# Mutating a minibinder against translation initiation factor IF-3

The binder covers a helix of IF-3 that mixes hydrophobic and charged side chains, along with a nearby strand and a proline-containing loop. The target comes from Planctomycetota, and the binder has 63 residues in three helices. All structures here are computed, so every binding effect is a prediction, not a measurement.

Target sequence: MFLAPQSDRKAPPIRRPPREDRTATDKDAQRINEQIRLSPVRVVDQNGEMLGVIPTEQAMETARAAGMDLVEVAPNERPPVCRIMDYGKFKYQQKKRSQKGKGGHHGQIKEVRLRPKTGDHDIEFKMKKAREFLGHRDKVKVNILFRGRENAHHERGREILFKVIEDMDDIAKVEKPPGMEGGRIMSTVLAPK

Starting binder: DERKERRMNLIVRLMTQYVLQGIFDEETRAHLKKEAKKYGLDWKEVKRRRKERVKREEEAANQ

Folding the sequences together gives this model.
């Protein structure tokens, strides 16, 4: 959170990203329709049903026939995962949900770190600490860091986070489900019920 | 069979969040399907409940 300059106002250190005509907001933008560069893609329809792996052109036609967009939601997967949705409506609804969530109590966020090779006993110990934090009405962010070759195999980390969520379901709700954050970290955020 | 219902509800809730947040991918789907199978849950029923929950959440957002 220290992007602001420490010095006086002459030239703020918050220089914009390079001028590739992308703004700072582009990192949240998803490729849609003809912007999608790879084929074939795995498609999830507007109802969340898996349609399988199909050529991107066919996927775009399917989305257009439904009056919607083809949105590349997992660009780093092979094949990339796309979803059929009304992108404008999705962005609008996403914004509304963010605004609704701001009415909640603002506890601190405590961080718990794990590794894909963390043993069950150590997981239990760290979950005991997480329960204490949640009992104090703090949120808990559980991170799994993948190092080296571990980054090619995320399954164990996903298993750990799903187990943590399951074990904490009595006192916590999931604010952010398990997902990759920044390429080497899988994280989830739990909030007190 | 209370444990099955709790597992069903958890998986449905997580899948719903992934869909609504636009971050549902194949590895995540495969993992949730594996978890459902582990507890003897009907994947078809999981998907049906998730569709209903997504619809409910979208309607609530449109008030």
């Amino acid at each position: 959170m220290f992007l602001a300059p420490q010095s006086d106002r002459k030239a703020p250190p918050i220089r914009r990203p390079p001028r590739e005509d992308r703004t700072a907001t582009d990192k949240d933008a998803q490729r849609i329709n003809e912007q999608i560069r790879l084929s074939p893609v795995r498609v999830v329809d507007q109802n969340g049903e898996m349609l399988g792996v199909i050529p991107t052109e066919q996927a775009m036609e399917t989305a257009r026939a439904a009056g919607m967009d083809l949105v590349e939601v997992a660009p780093n997967e092979r094949p990339p995962v796309c979803r059929i949705m009304d992108y404008g409506k999705f962005k609008y609804q996403q914004k509304k949900r963010s605004q609704k969530g701001k009415g909640g109590h603002h506890g601190q966020i405590k961080e718990v770190r794990l590794r894909p090779k963390t043993g069950d006993h150590d997981i239990e110990f760290k979950m005991k600490k997480a329960r204490e934090f949640l009992g104090h009405r703090d949120k808990v962010k559980v991170n799994i860091l993948f190092r080296g070759r571990e980054n090619a195999h995320h399954e164990r980390g996903r298993e750990i986070l799903f187990k943590v969520i399951e074990d904490m379901d009595d006192i916590a709700k999931v604010e952010k489900p398990p997902g990759m954050e920044g390429g080497r970290i899988m994280s989830t955020v739990l909030a007190p019920k | 069979d209370e444990r099955k219902e709790r597992r069903m509800n958890l998986i449905v809730r997580l899948m719903t969040q992934y869909v609504l947040q636009g971050i549902f991918d194949e590895e995540t789907r495969a993992h949730l399907k594996k978890e459902a199978k582990k507890y003897g849950l009907d994947w078809k029923e999981v998907k049906r409940r998730r569709k209903e929950r997504v619809k409910r959440e979208e309607e609530a957002a449109n008030q």

Binder helix 1 lies across target F162, I165, V174, P177 and P178, while helix 2 meets target R158, E159 and F162. Each step mutates the incumbent, the best design so far.

## Step 1: L14I+K34M

Binder L14, in helix 1, rests against target F162, I165 and V174, while K34, in helix 2, forms a salt bridge with target E159. The pair is predicted to compromise affinity and is dropped. I14 loses target V174, M34 finds no steady partner, and binder Q17 loses its hydrogen bond to the target backbone. Either the altered branching or the missing charge could be responsible.

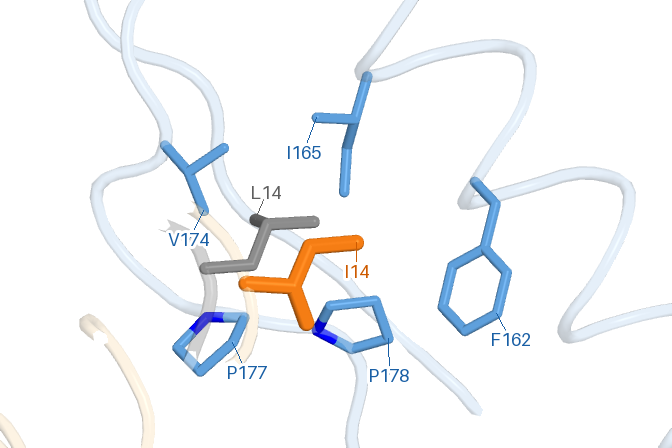
Close-up of L14I, with the old side chain gray, the new one orange, and target F162, I165, V174, P177 and P178 blue. These views use one predicted model apiece and draw its polar contacts as dashes; only those that persist from model to model count as bonds in the text.

## Step 2: K51E

In helix 3, binder K51 touches target N47 and pairs with target E49. Under K51E, the interface is expected to weaken, so lysine stays. E51 makes no lasting contact and the binder shifts, plausibly because repulsion replaces a salt bridge.

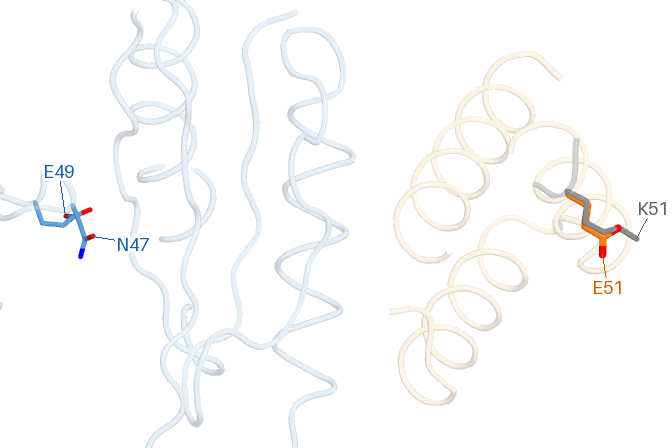
Close-up of K51E with target N47 and E49.

## Step 3: L20H+R50Y

Binder L20, in helix 1, grazes target R83, F90 and R97, while R50, in helix 3, hydrogen-bonds to the backbone of target N47 and G48. Against the incumbent, the predicted outcome is a wash, and neither mutation is kept. H20 settles against target F90, and Y50 touches target G48 without the hydrogen bonds. Gains and losses may cancel.

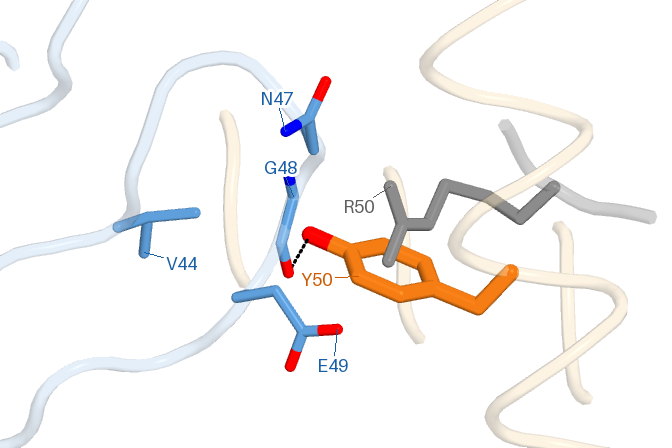
Close-up of R50Y with target V44, N47, G48 and E49.

## Step 4: H31F

Binder H31, in helix 2, lies against target R158 and E159. Introduced into the binder, H31F improves predicted affinity and enters the incumbent. F31 keeps those neighbors and also reaches target F162. A nonpolar ring may suit this spot, though the added contact need not explain the gain.

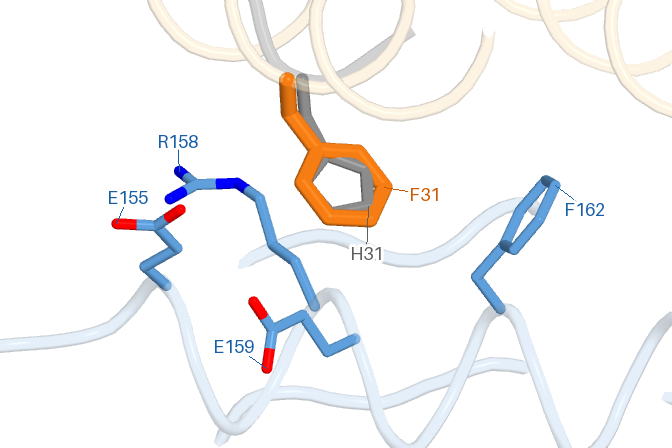
Close-up of H31F with target E155, R158, E159 and F162.

## Step 5: T16A+Q21L

In binder helix 1, T16 has no steady target partner and Q21 touches target P177. Together the mutations boost computed affinity, and both carry forward. A16 remains out of contact and L21 still meets target P177. Alanine favors helices and leucine suits a nonpolar proline ring, so either could contribute.

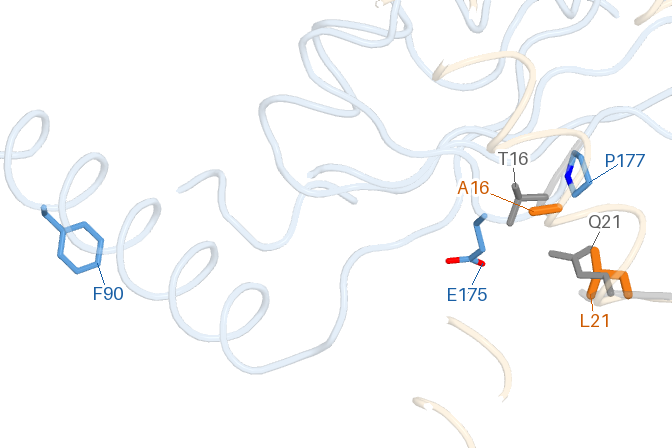
Close-up of T16A+Q21L with target F90, E175 and P177.

## Step 6: Y39N

In the incumbent, Y39 of helix 2 leans on target F162. Under Y39N, the modeled interface becomes neither stronger nor weaker, and tyrosine stays. N39 has no stable contact, suggesting that the other residues around target F162 suffice.

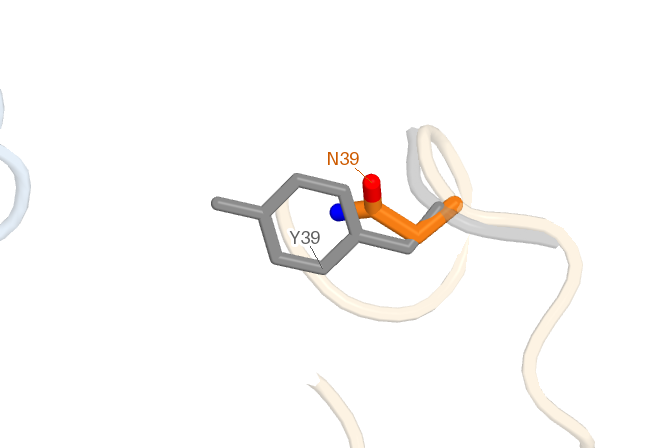
Close-up of Y39N, with the old binder laid onto the new pose and no target residue near enough to draw.

## Step 7: L14W

Binder L14 now sits against target F162 and V174. The predicted binding outcome for L14W is a large loss, and leucine remains. W14 touches target F162, I165 and P178 but loses V174, while binder Y18 stops packing against target P178. The bulky indole probably crowds a site that fits leucine.

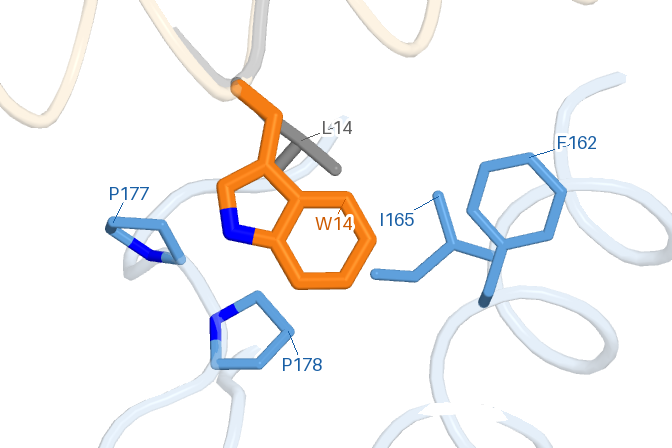
L14W with target F162, I165, P177 and P178, the old binder overlaid on the new pose.

## Step 8: Y18R

Binder Y18, in helix 1, covers target P177 and P178 and hydrogen-bonds to the P178 backbone. The Y18R mutation severely compromises predicted affinity and is discarded. R18 retains only target P177, and the binder repositions. A flexible, charged chain apparently cannot replace a ring that both lies against prolines and presents a hydroxyl.

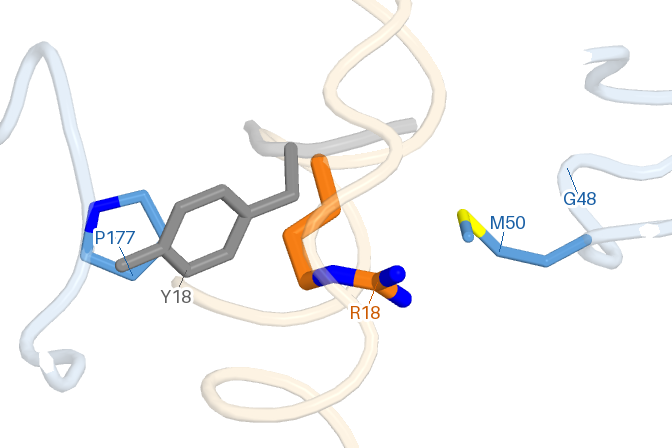
Y18R with target G48, M50 and P177, the old binder overlaid on the new pose.

## Step 9: T28R

Binder T28, in helix 2, only brushes target R158. Under T28R, the interface is predicted to weaken, so threonine stays. R28 gains a salt bridge with target E77, and the contacts leave the loss unexplained.

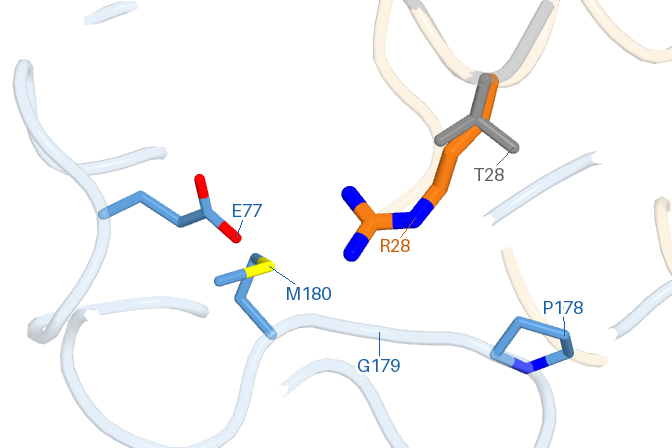
T28R with target E77, P178, G179 and M180, the old binder overlaid on the new pose.

## Step 10: Q17F

Binder Q17, in helix 1, contacts target V174 and P177 and hydrogen-bonds to the V174 backbone. The computed outcome for Q17F is a loss, and the incumbent stands. F17 lies against target V174, E175 and P177 in a shifted pose. The extra packing seemingly cannot replace glutamine's combination of fit and hydrogen bonding.

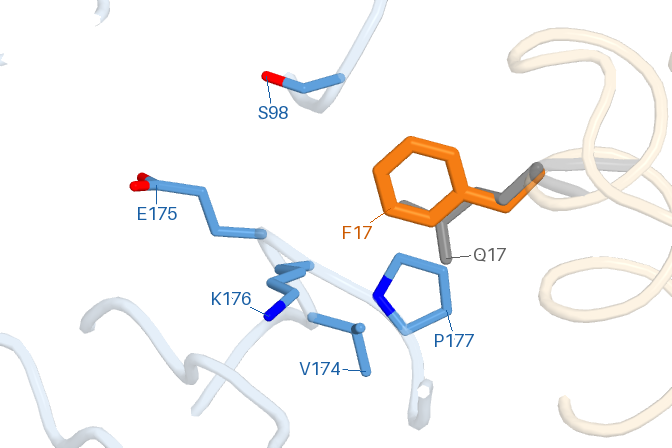
Q17F with target V174, E175, K176 and P177, the old binder overlaid on the new pose.

## Step 11: F31H

Binder F31 touches target R158, E159 and F162, and this mutation restores the starting residue. With F31H, predicted affinity is roughly conserved, and the incumbent keeps phenylalanine. The binder moves, and H31 now reaches target F162 as well as R158. Phenylalanine's advantage in step 4 may therefore depend on the pose and surrounding sequence.

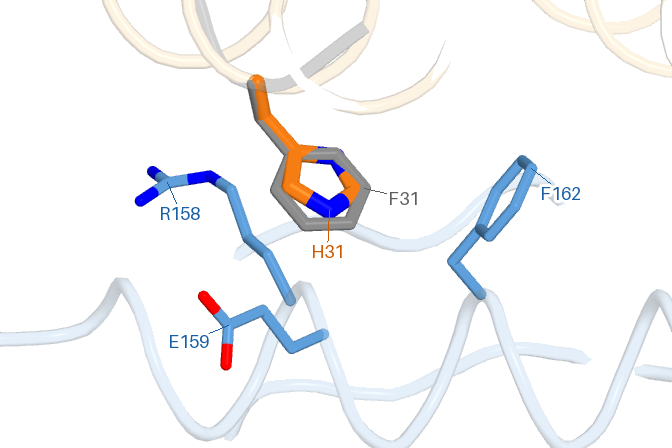
F31H with target R158, E159 and F162, the old binder overlaid on the new pose.

## Step 12: F31Y

The same binder ring, set against target R158, E159 and F162, receives a hydroxyl. The F31Y mutation compromises modeled affinity and is dropped. Y31 keeps these contacts, but binder L10, I11 and E35 all lose target F162. Accommodating the hydroxyl may disturb the neighboring packing.

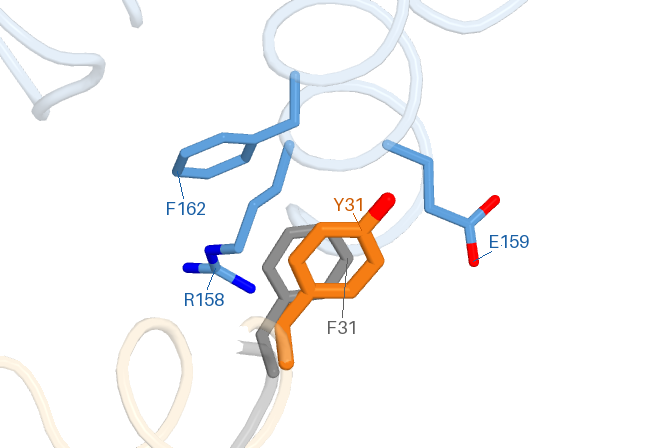
F31Y with target R158, E159 and F162, the old binder overlaid on the new pose.

## Step 13: Q17N

Binder Q17, which spans target V174 and P177, is shortened by one methylene. Under Q17N, the interface is expected to become weaker, so glutamine remains. N17 keeps target P177 and the backbone hydrogen bond but no longer packs against V174. Together with step 10, this suggests that both length and the amide matter.

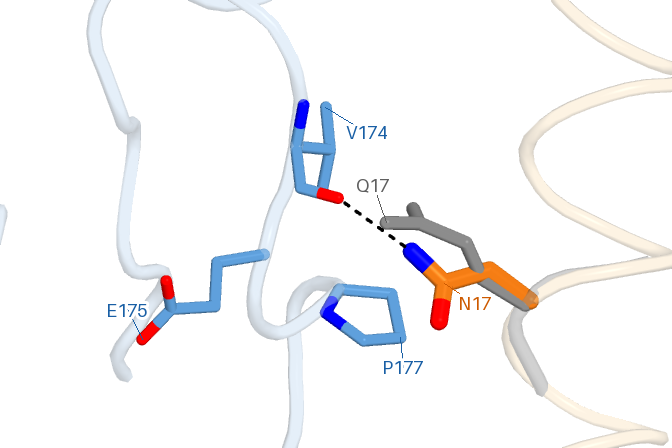
Q17N with target V174, E175 and P177, the old binder overlaid on the new pose.

## Step 14: E35K

Binder E35, in helix 2, rests on target F162. Relative to the incumbent, the predicted outcome for E35K is a gain, and it is adopted. K35 preserves that contact and adds a salt bridge to target E159, while binder L10 picks up target I165. Lysine likely supplies similar hydrocarbon packing with a charge better matched to this acidic patch.

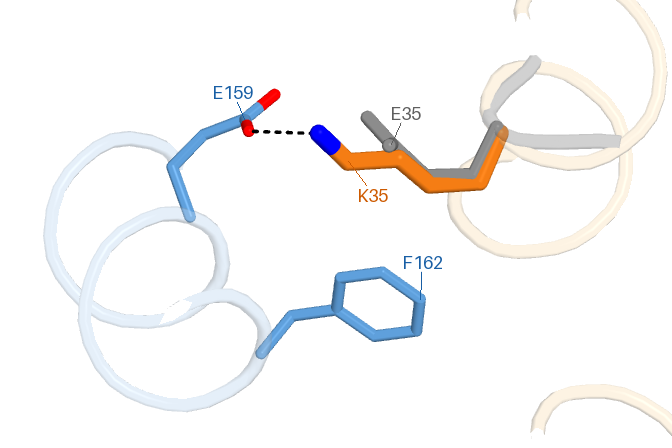
E35K with target E159 and F162, the old binder overlaid on the new pose.

## Step 15: R29Y

Binder R29, in helix 2, has no persistent target contact in the incumbent. Introducing R29Y leaves computed affinity about the same, and arginine stays. Y29 meets target M50 as the pose changes, a contact that appears to add little.

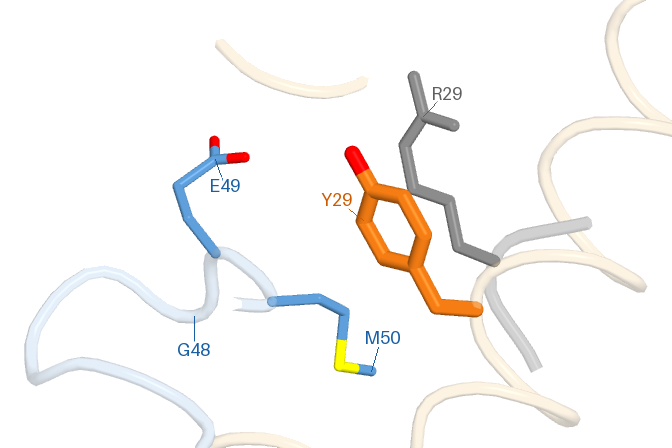
Close-up of R29Y with target G48, E49 and M50.

## The final design and what the target wants

The best design carries T16A+Q21L+H31F+E35K. It is predicted to bind far better than the start, with a confidently modeled interface.

Final binder: DERKERRMNLIVRLMAQYVLLGIFDEETRAFLKKKAKKYGLDWKEVKRRRKERVKREEEAANQ

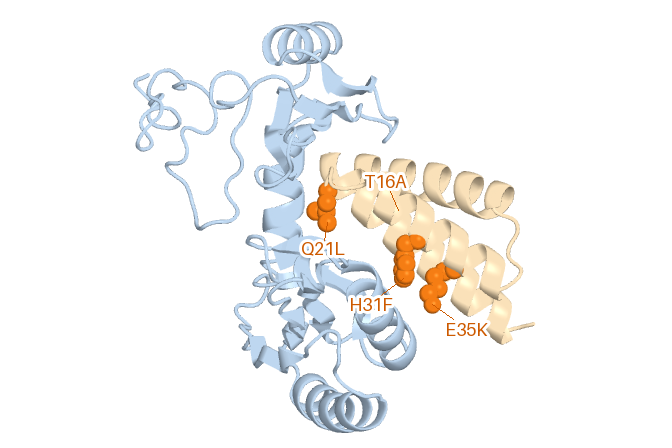
The final complex, with the target pale blue, the binder pale orange, and side chains that differ from the start as orange spheres.

The predictions favor largely nonpolar packing around target F162, supplied by binder L10, I11, L14, F31 and L32. Position 14 does best with leucine. Position 31 favors phenylalanine, though histidine matches it in one background. Complementary charges ring this patch: binder K35 pairs with target E159, and binder R7, R13, K34 and E27 pair with target E166, D169, E155 and R158, respectively.

Along the target's strand and loop, the models favor side chains that both pack and hydrogen-bond to backbone, namely binder Q17 at target V174 and binder Y18 at target P177 and P178. Nearby, binder A16 and L21 are supported only as a pair.

The predictions argue most strongly against tryptophan at binder position 14 and arginine at 18. They also disfavor phenylalanine or asparagine at 17, arginine at 28, tyrosine at 31, and glutamate near the target's acidic residues at binder positions 35 and 51.